# Designing a minibinder for UPF0291 protein E7563_06985

The target is UPF0291 protein E7563_06985 from Eubacteriales, or possibly one domain of it: MDSTLRRINELAKKKRETGLTPEEQAEQKELYKVYLGGIRTQFESTLDNVSVKDENGKVVPFKEAYPKKQG

The starting design is a 92-residue minibinder: LRVRVRPGPPEPLNPPPGATRFDVLAQMAAIALAAVLQPDRTADLDVRRDKRRGRVRLEAVSGHFRVVRRERDRDFSIDAVFDFIEAVALAQ

The site is largely helical. The target presents a hydrophobic stretch through Y35, L36, I39, F43 and L47, with R40 alongside and F62 and Y66 nearby. The binder meets it with two helices and several loops. All structures and outcomes here are computed predictions, untested by experiment.

Every swap is in the binder, and each design is built on the running best and compared with it.

## The loops and the hydrophobic center

Q: What does D40E + R41A do in the loop after helix 1?

A: Predicted binding is about the same. Binder D40 only grazes target R16, while binder R41 puts a like charge near it. Neither replacement keeps a steady contact, so removing that possible repulsion brings no evident benefit in this pair. The starting design stays.

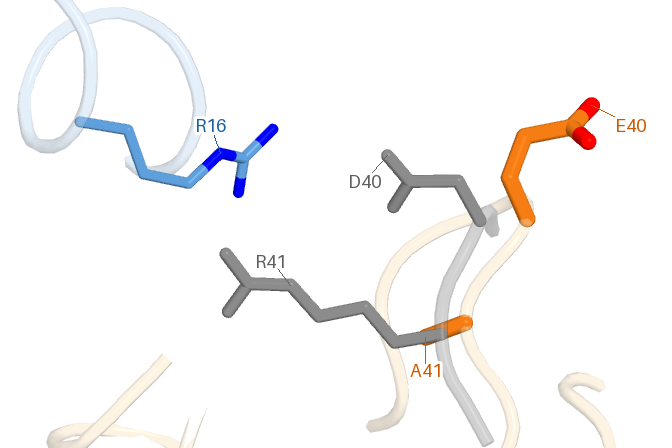
R41A and D40E near target R16, with old side chains gray, new ones orange and target residues blue. Throughout, dashed lines are the polar contacts of just the one model drawn; a bond that most other predictions lack is treated as absent in the text.

Q: How does L13Y + Q38H + I85Q fare?

A: Predicted binding is far weaker, and the model cannot place the binder reliably. Originally, L13 rests on target F43, T46 and L47, Q38 hydrogen-bonds to target N9, and I85 lies against target L36. Added bulk at 13 or polarity at 85 could disturb the packing, but the swaps cannot be separated.

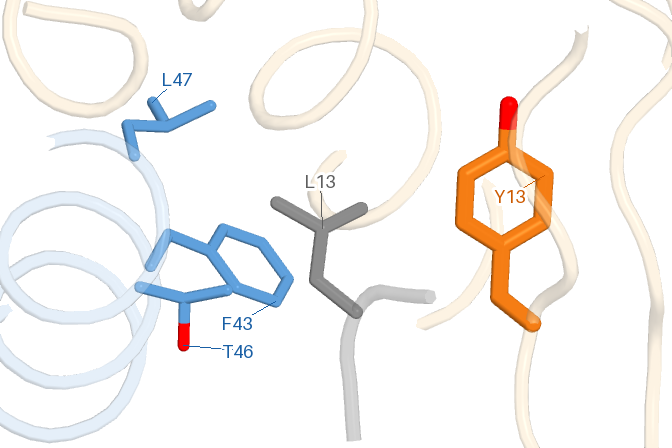
L13Y laid onto the earlier pose, beside target F43, T46 and L47.

Q: And P15E + D40E + F82D?

A: This design also has far weaker predicted binding, with no dependable pose. In the running best, P15 touches target V50, and F82 nestles among target L36, I39, R40 and F43. Replacing that ring with a carboxylate is probably costly, although P15E also trades a nonpolar contact for a charge.

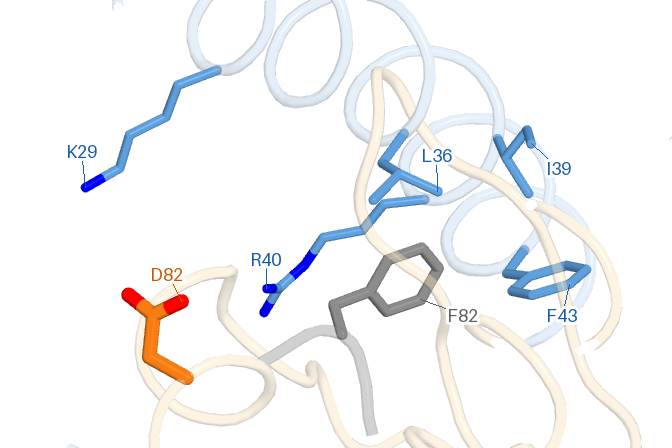
F82D laid onto the earlier pose, with target K29, L36, I39, R40 and F43.

Q: What comes of P10M + R21K?

A: Little changes in predicted binding. M10 extends proline's contact with target I39 to Q42 and F43. K21 keeps arginine's contacts with target F62, A65 and Y66 and hydrogen-bonds to the A65 backbone. Elsewhere the binder gains target Y32 but loses some packing on Y35 and F62, perhaps evening things out. Neither swap is kept.

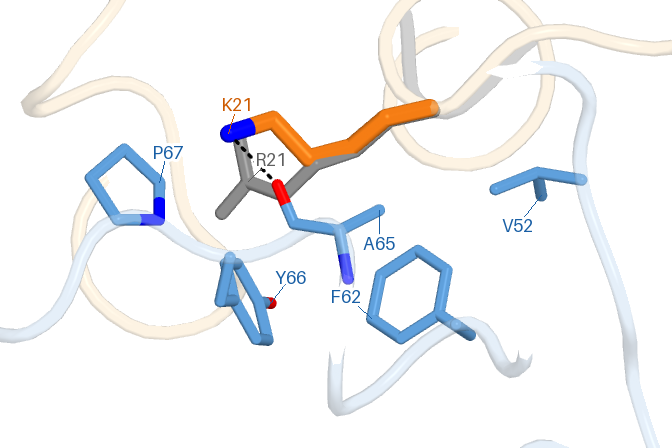
R21K with target V52, F62, A65, Y66 and P67.

## Helix 2 and its surroundings

Q: What happens with I78M + D79P + F82L, all in helix 2?

A: Predicted binding becomes far weaker, and the binder's placement is uncertain. Beforehand, I78 and F82 both lean on target R40, and D79 forms a salt bridge with it. Proline cannot make that bridge and may distort the helix, while leucine offers less surface than phenylalanine.

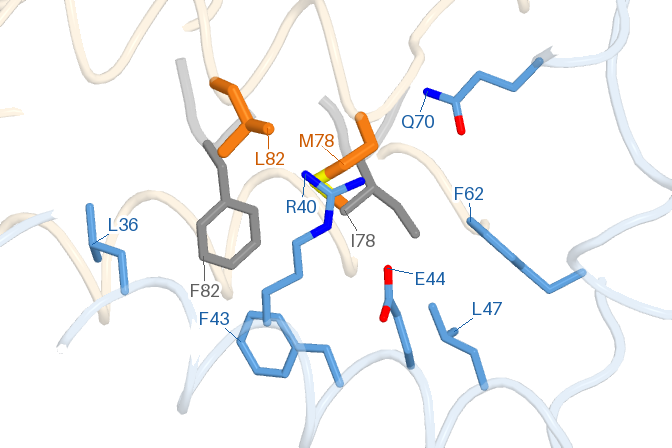
F82L and I78M laid onto the earlier pose, near target L36, R40, F43, L47 and F62.

Q: Where does G18Q + D40L + E86R lead?

A: To stronger predicted binding, making this the running best. Binder position 18 only brushes target K53 before and after, and L40 drops aspartate's faint contact with target R16. R86 gives up glutamate's salt bridge to target K33 and just reaches L36. These contacts do not explain the gain, and all three swaps go forward together.

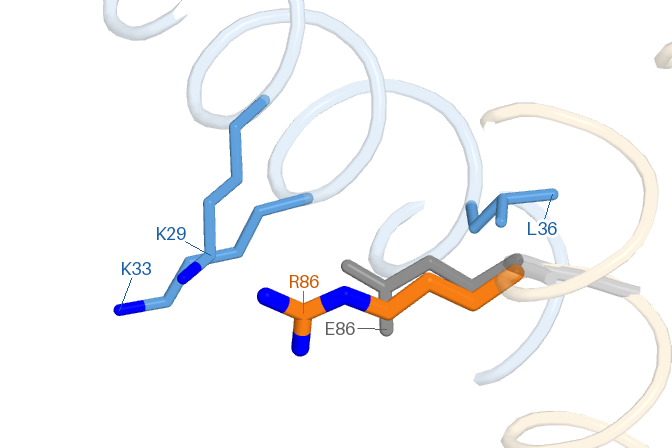
E86R with target K29, K33 and L36.

Q: What about I78V + F82E?

A: The prediction is far weaker binding, without a trustworthy pose. Valine shortens the side chain lying on target R40. Glutamate could in principle pair with that arginine, but it is probably a poor substitute for a ring against target L36, I39 and F43.

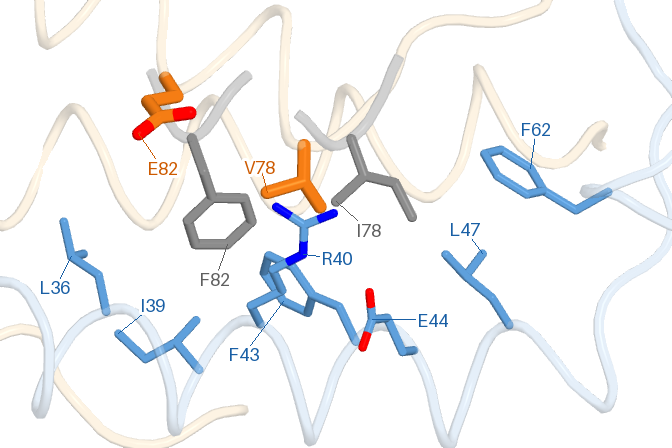
F82E and I78V laid onto the earlier pose, near target L36, I39, R40, F43 and L47.

## Helix 1 and the flanking loops

Q: How does Q18D + R21S + V36A compare?

A: Predicted binding is weaker. S21 retains target F62 but loses arginine's packing on A65 and Y66 and its hydrogen bond to the A65 backbone. A36 draws back from target Y32, and D18, like glutamine, hardly reaches target K53. Since lysine preserved the contacts at 21, length may matter there, though the other swaps could contribute.

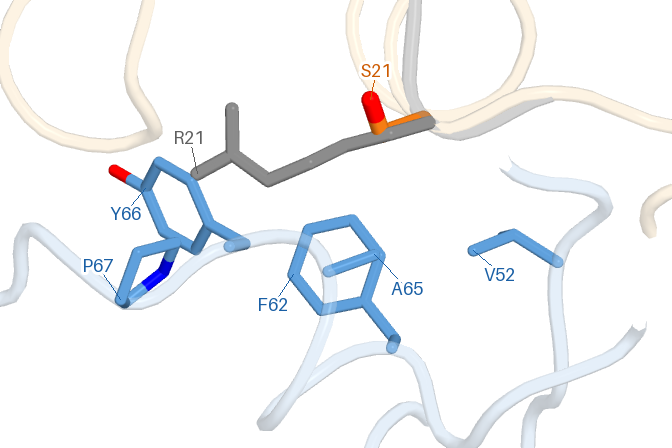
R21S with target V52, F62, A65, Y66 and P67.

Q: What is the effect of M28T + P39G + R74F?

A: Binding is predicted to be far weaker, and no clear arrangement emerges. In the running best, M28 spans target F43, L47 and F62, P39 touches target N9, and R74 skims target P67. Short, polar threonine probably cannot fill methionine's place, and glycine may also loosen the loop.

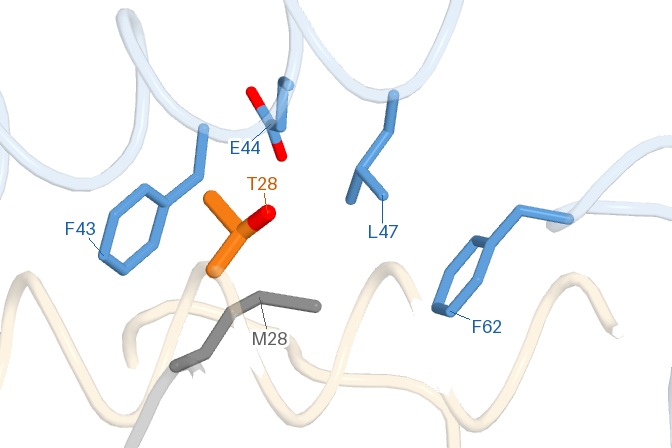
M28T laid onto the earlier pose, with target F43, E44, L47 and F62.

Q: Does E11D + P39E make a difference?

A: Predicted binding holds roughly level, and the running best stays. Binder position 11 remains at the fringe of target F43. E39 gives up proline's packing on target N9, suggesting that this contact is dispensable, while binder L90 picks up target K29.

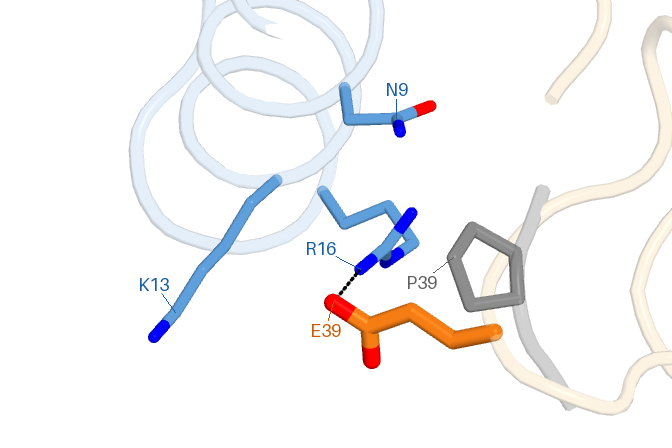
P39E with target N9, K13 and R16.

Q: What follows from I31L + A35V in helix 1?

A: Weaker predicted binding. L31 still meets target F43. V35 keeps target Y35 and adds I39, but loses the hydrogen bond from alanine's backbone to Y35. Binder L13 and R41 also slip off target T46 and R16, respectively. A branched side chain at 35 may nudge the helix, though I31L could share responsibility.

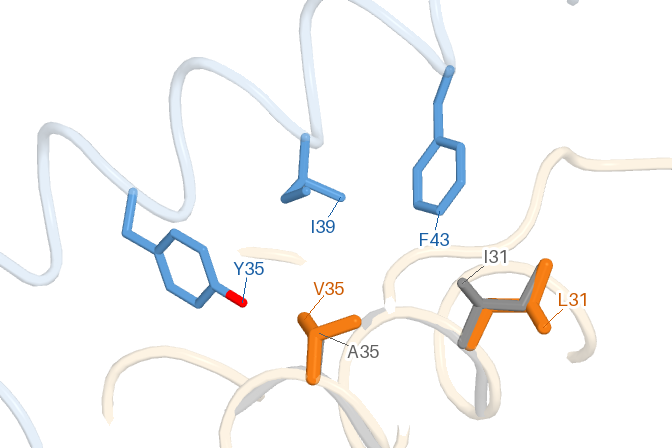
A35V and I31L with target Y35, I39 and F43.

## The edges and core of the site

Q: How does A19Y + D79Q + F82Q turn out?

A: Predicted binding is far weaker, with the pose unresolved. Binder A19 normally shares a backbone hydrogen bond with target K53, which tyrosine could in principle retain. The glutamines remove both the charge that pairs with target R40 and the ring beside it. Every replacement tried at 82 accompanies a large loss, always alongside other swaps.

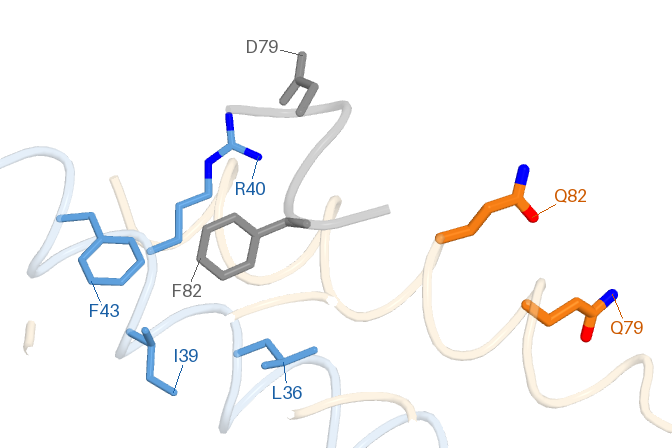
F82Q and D79Q laid onto the earlier pose, with target L36, I39, R40 and F43.

Q: What does Q38Y + Q92V bring?

A: This pair makes predicted binding weaker. Q38 hydrogen-bonds to target N9 and touches A12, whereas tyrosine lies against target L5 and N9 without that bond. Binder position 92 stays marginal, and L90 loses target Y32. A flexible amide may suit this partly polar edge better than a ring.

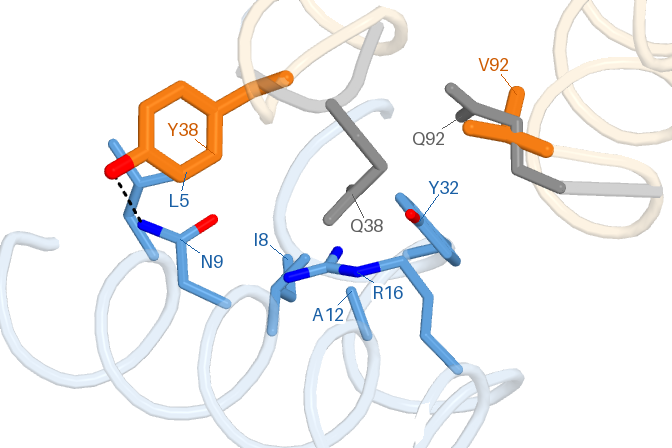
Q38Y and Q92V with target L5, I8, N9, A12, R16 and Y32.

Q: And I31V + I85L, one swap in each helix?

A: Predicted binding is stronger, so this becomes the running best. The smaller V31 still sits on target F43, while L85 eases away from target L36. Binder V24, A32 and S77 gain contacts with target V52, F43 and Y66, respectively. Packing on target T46 and L47 is reduced, and the hydrogen bond to target A65 goes. The helices may settle more comfortably, but neither swap can be credited alone.

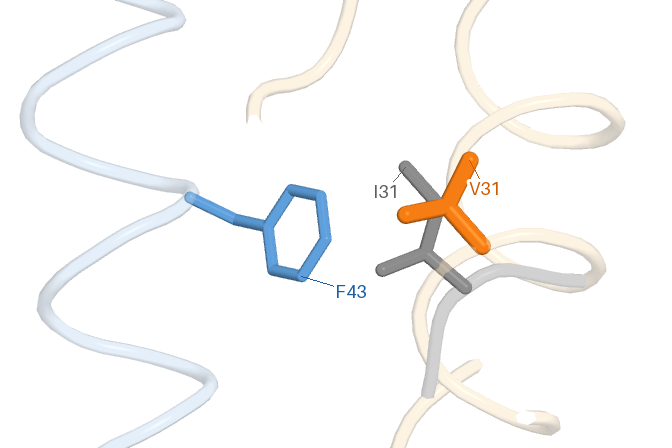
I31V beside target F43.

Q: What happens with V24T + P39L + F76A?

A: Far weaker binding is predicted, and the model finds no convincing placement. V24 lies on target V52 and F62, where threonine would bring a hydroxyl into nonpolar surroundings. P39 touches target N9, though the design with glutamate there held level. F76 only grazes target Y66, so any cost of losing it may arise within the binder.

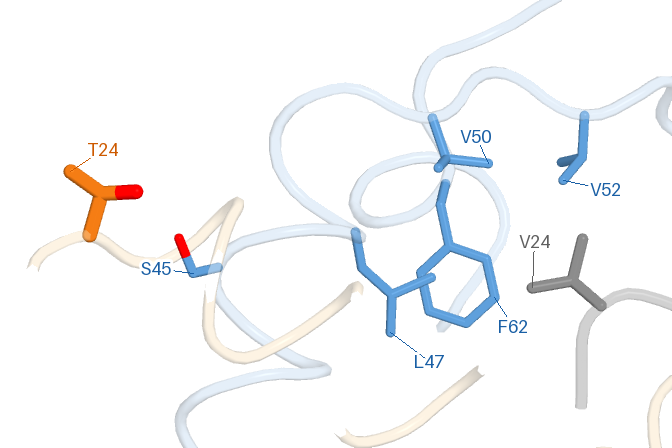
V24T laid onto the earlier pose, with target S45, L47, V50, V52 and F62.

## The periphery

Q: How does E11H + F76R perform?

A: Its predicted binding is far weaker. E11 and F76 only brush target F43 and Y66, respectively, and neither replacement holds a steady contact. Binder P10 also loses target I39, and Q38 loses target A12. These modest changes hardly explain so large a drop.

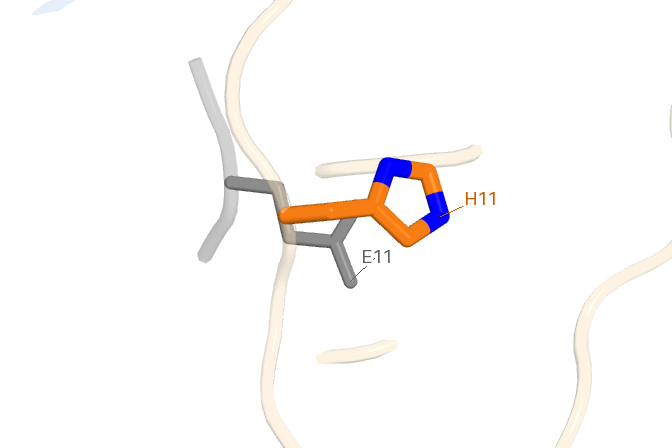
E11H, with no target residue close enough to draw.

Q: And E11V + F76E?

A: Again predicted binding is far weaker, now with no reliable pose. The same light contacts are at stake. Alanine, arginine and glutamate at 76 all accompany large losses, hinting that the ring supports the binder's own fold. Losing the acid at 11 may matter too.

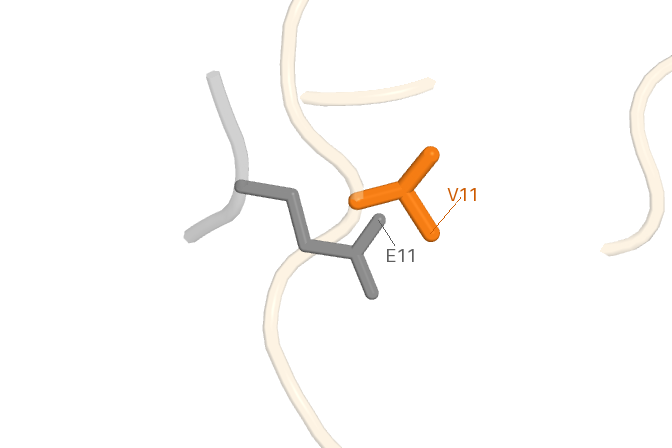
E11V, with no target residue near enough to show.

## The whole interface

The best design carries G18Q + I31V + D40L + I85L + E86R and has stronger predicted binding than the start, with a confidently modelled interface.

Its sequence is: LRVRVRPGPPEPLNPPPQATRFDVLAQMAAVALAAVLQPLRTADLDVRRDKRRGRVRLEAVSGHFRVVRRERDRDFSIDAVFDFLRAVALAQ

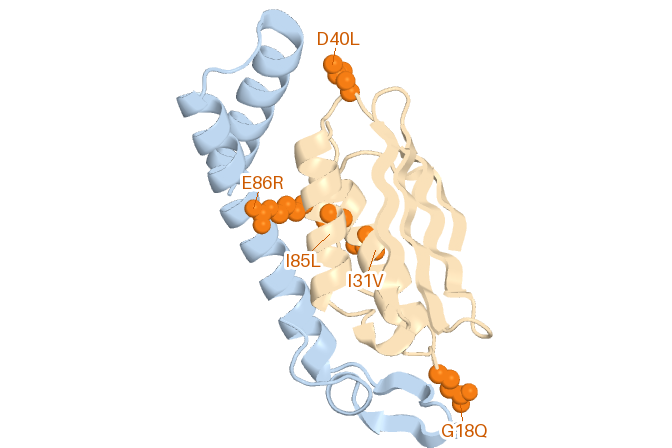
The final complex, with the target pale blue, the binder pale orange and side chains that differ from the start as orange spheres.

What does this target want? The predictions favor broad nonpolar coverage: binder L13, M28, V31 and A32 around target F43, V24 and L25 against target F62, and aromatic F82 across target L36, I39 and R40. They also favor hydrophobic I78 and acidic D79 beside target R40.

At the edges, they favor a long side chain at binder position 21 near target Y66, a small one at 35 beside target Y35, and glutamine at 38. Binder A19 anchors to target K53 through its backbone, joined in the final model by a hydrogen bond from Q18.

Because the swaps come in groups, these preferences are inferences. The predictions argue against polar or charged replacements at binder positions 24, 28 and 82, proline within helix 2, and removing F76, however little it touches the target.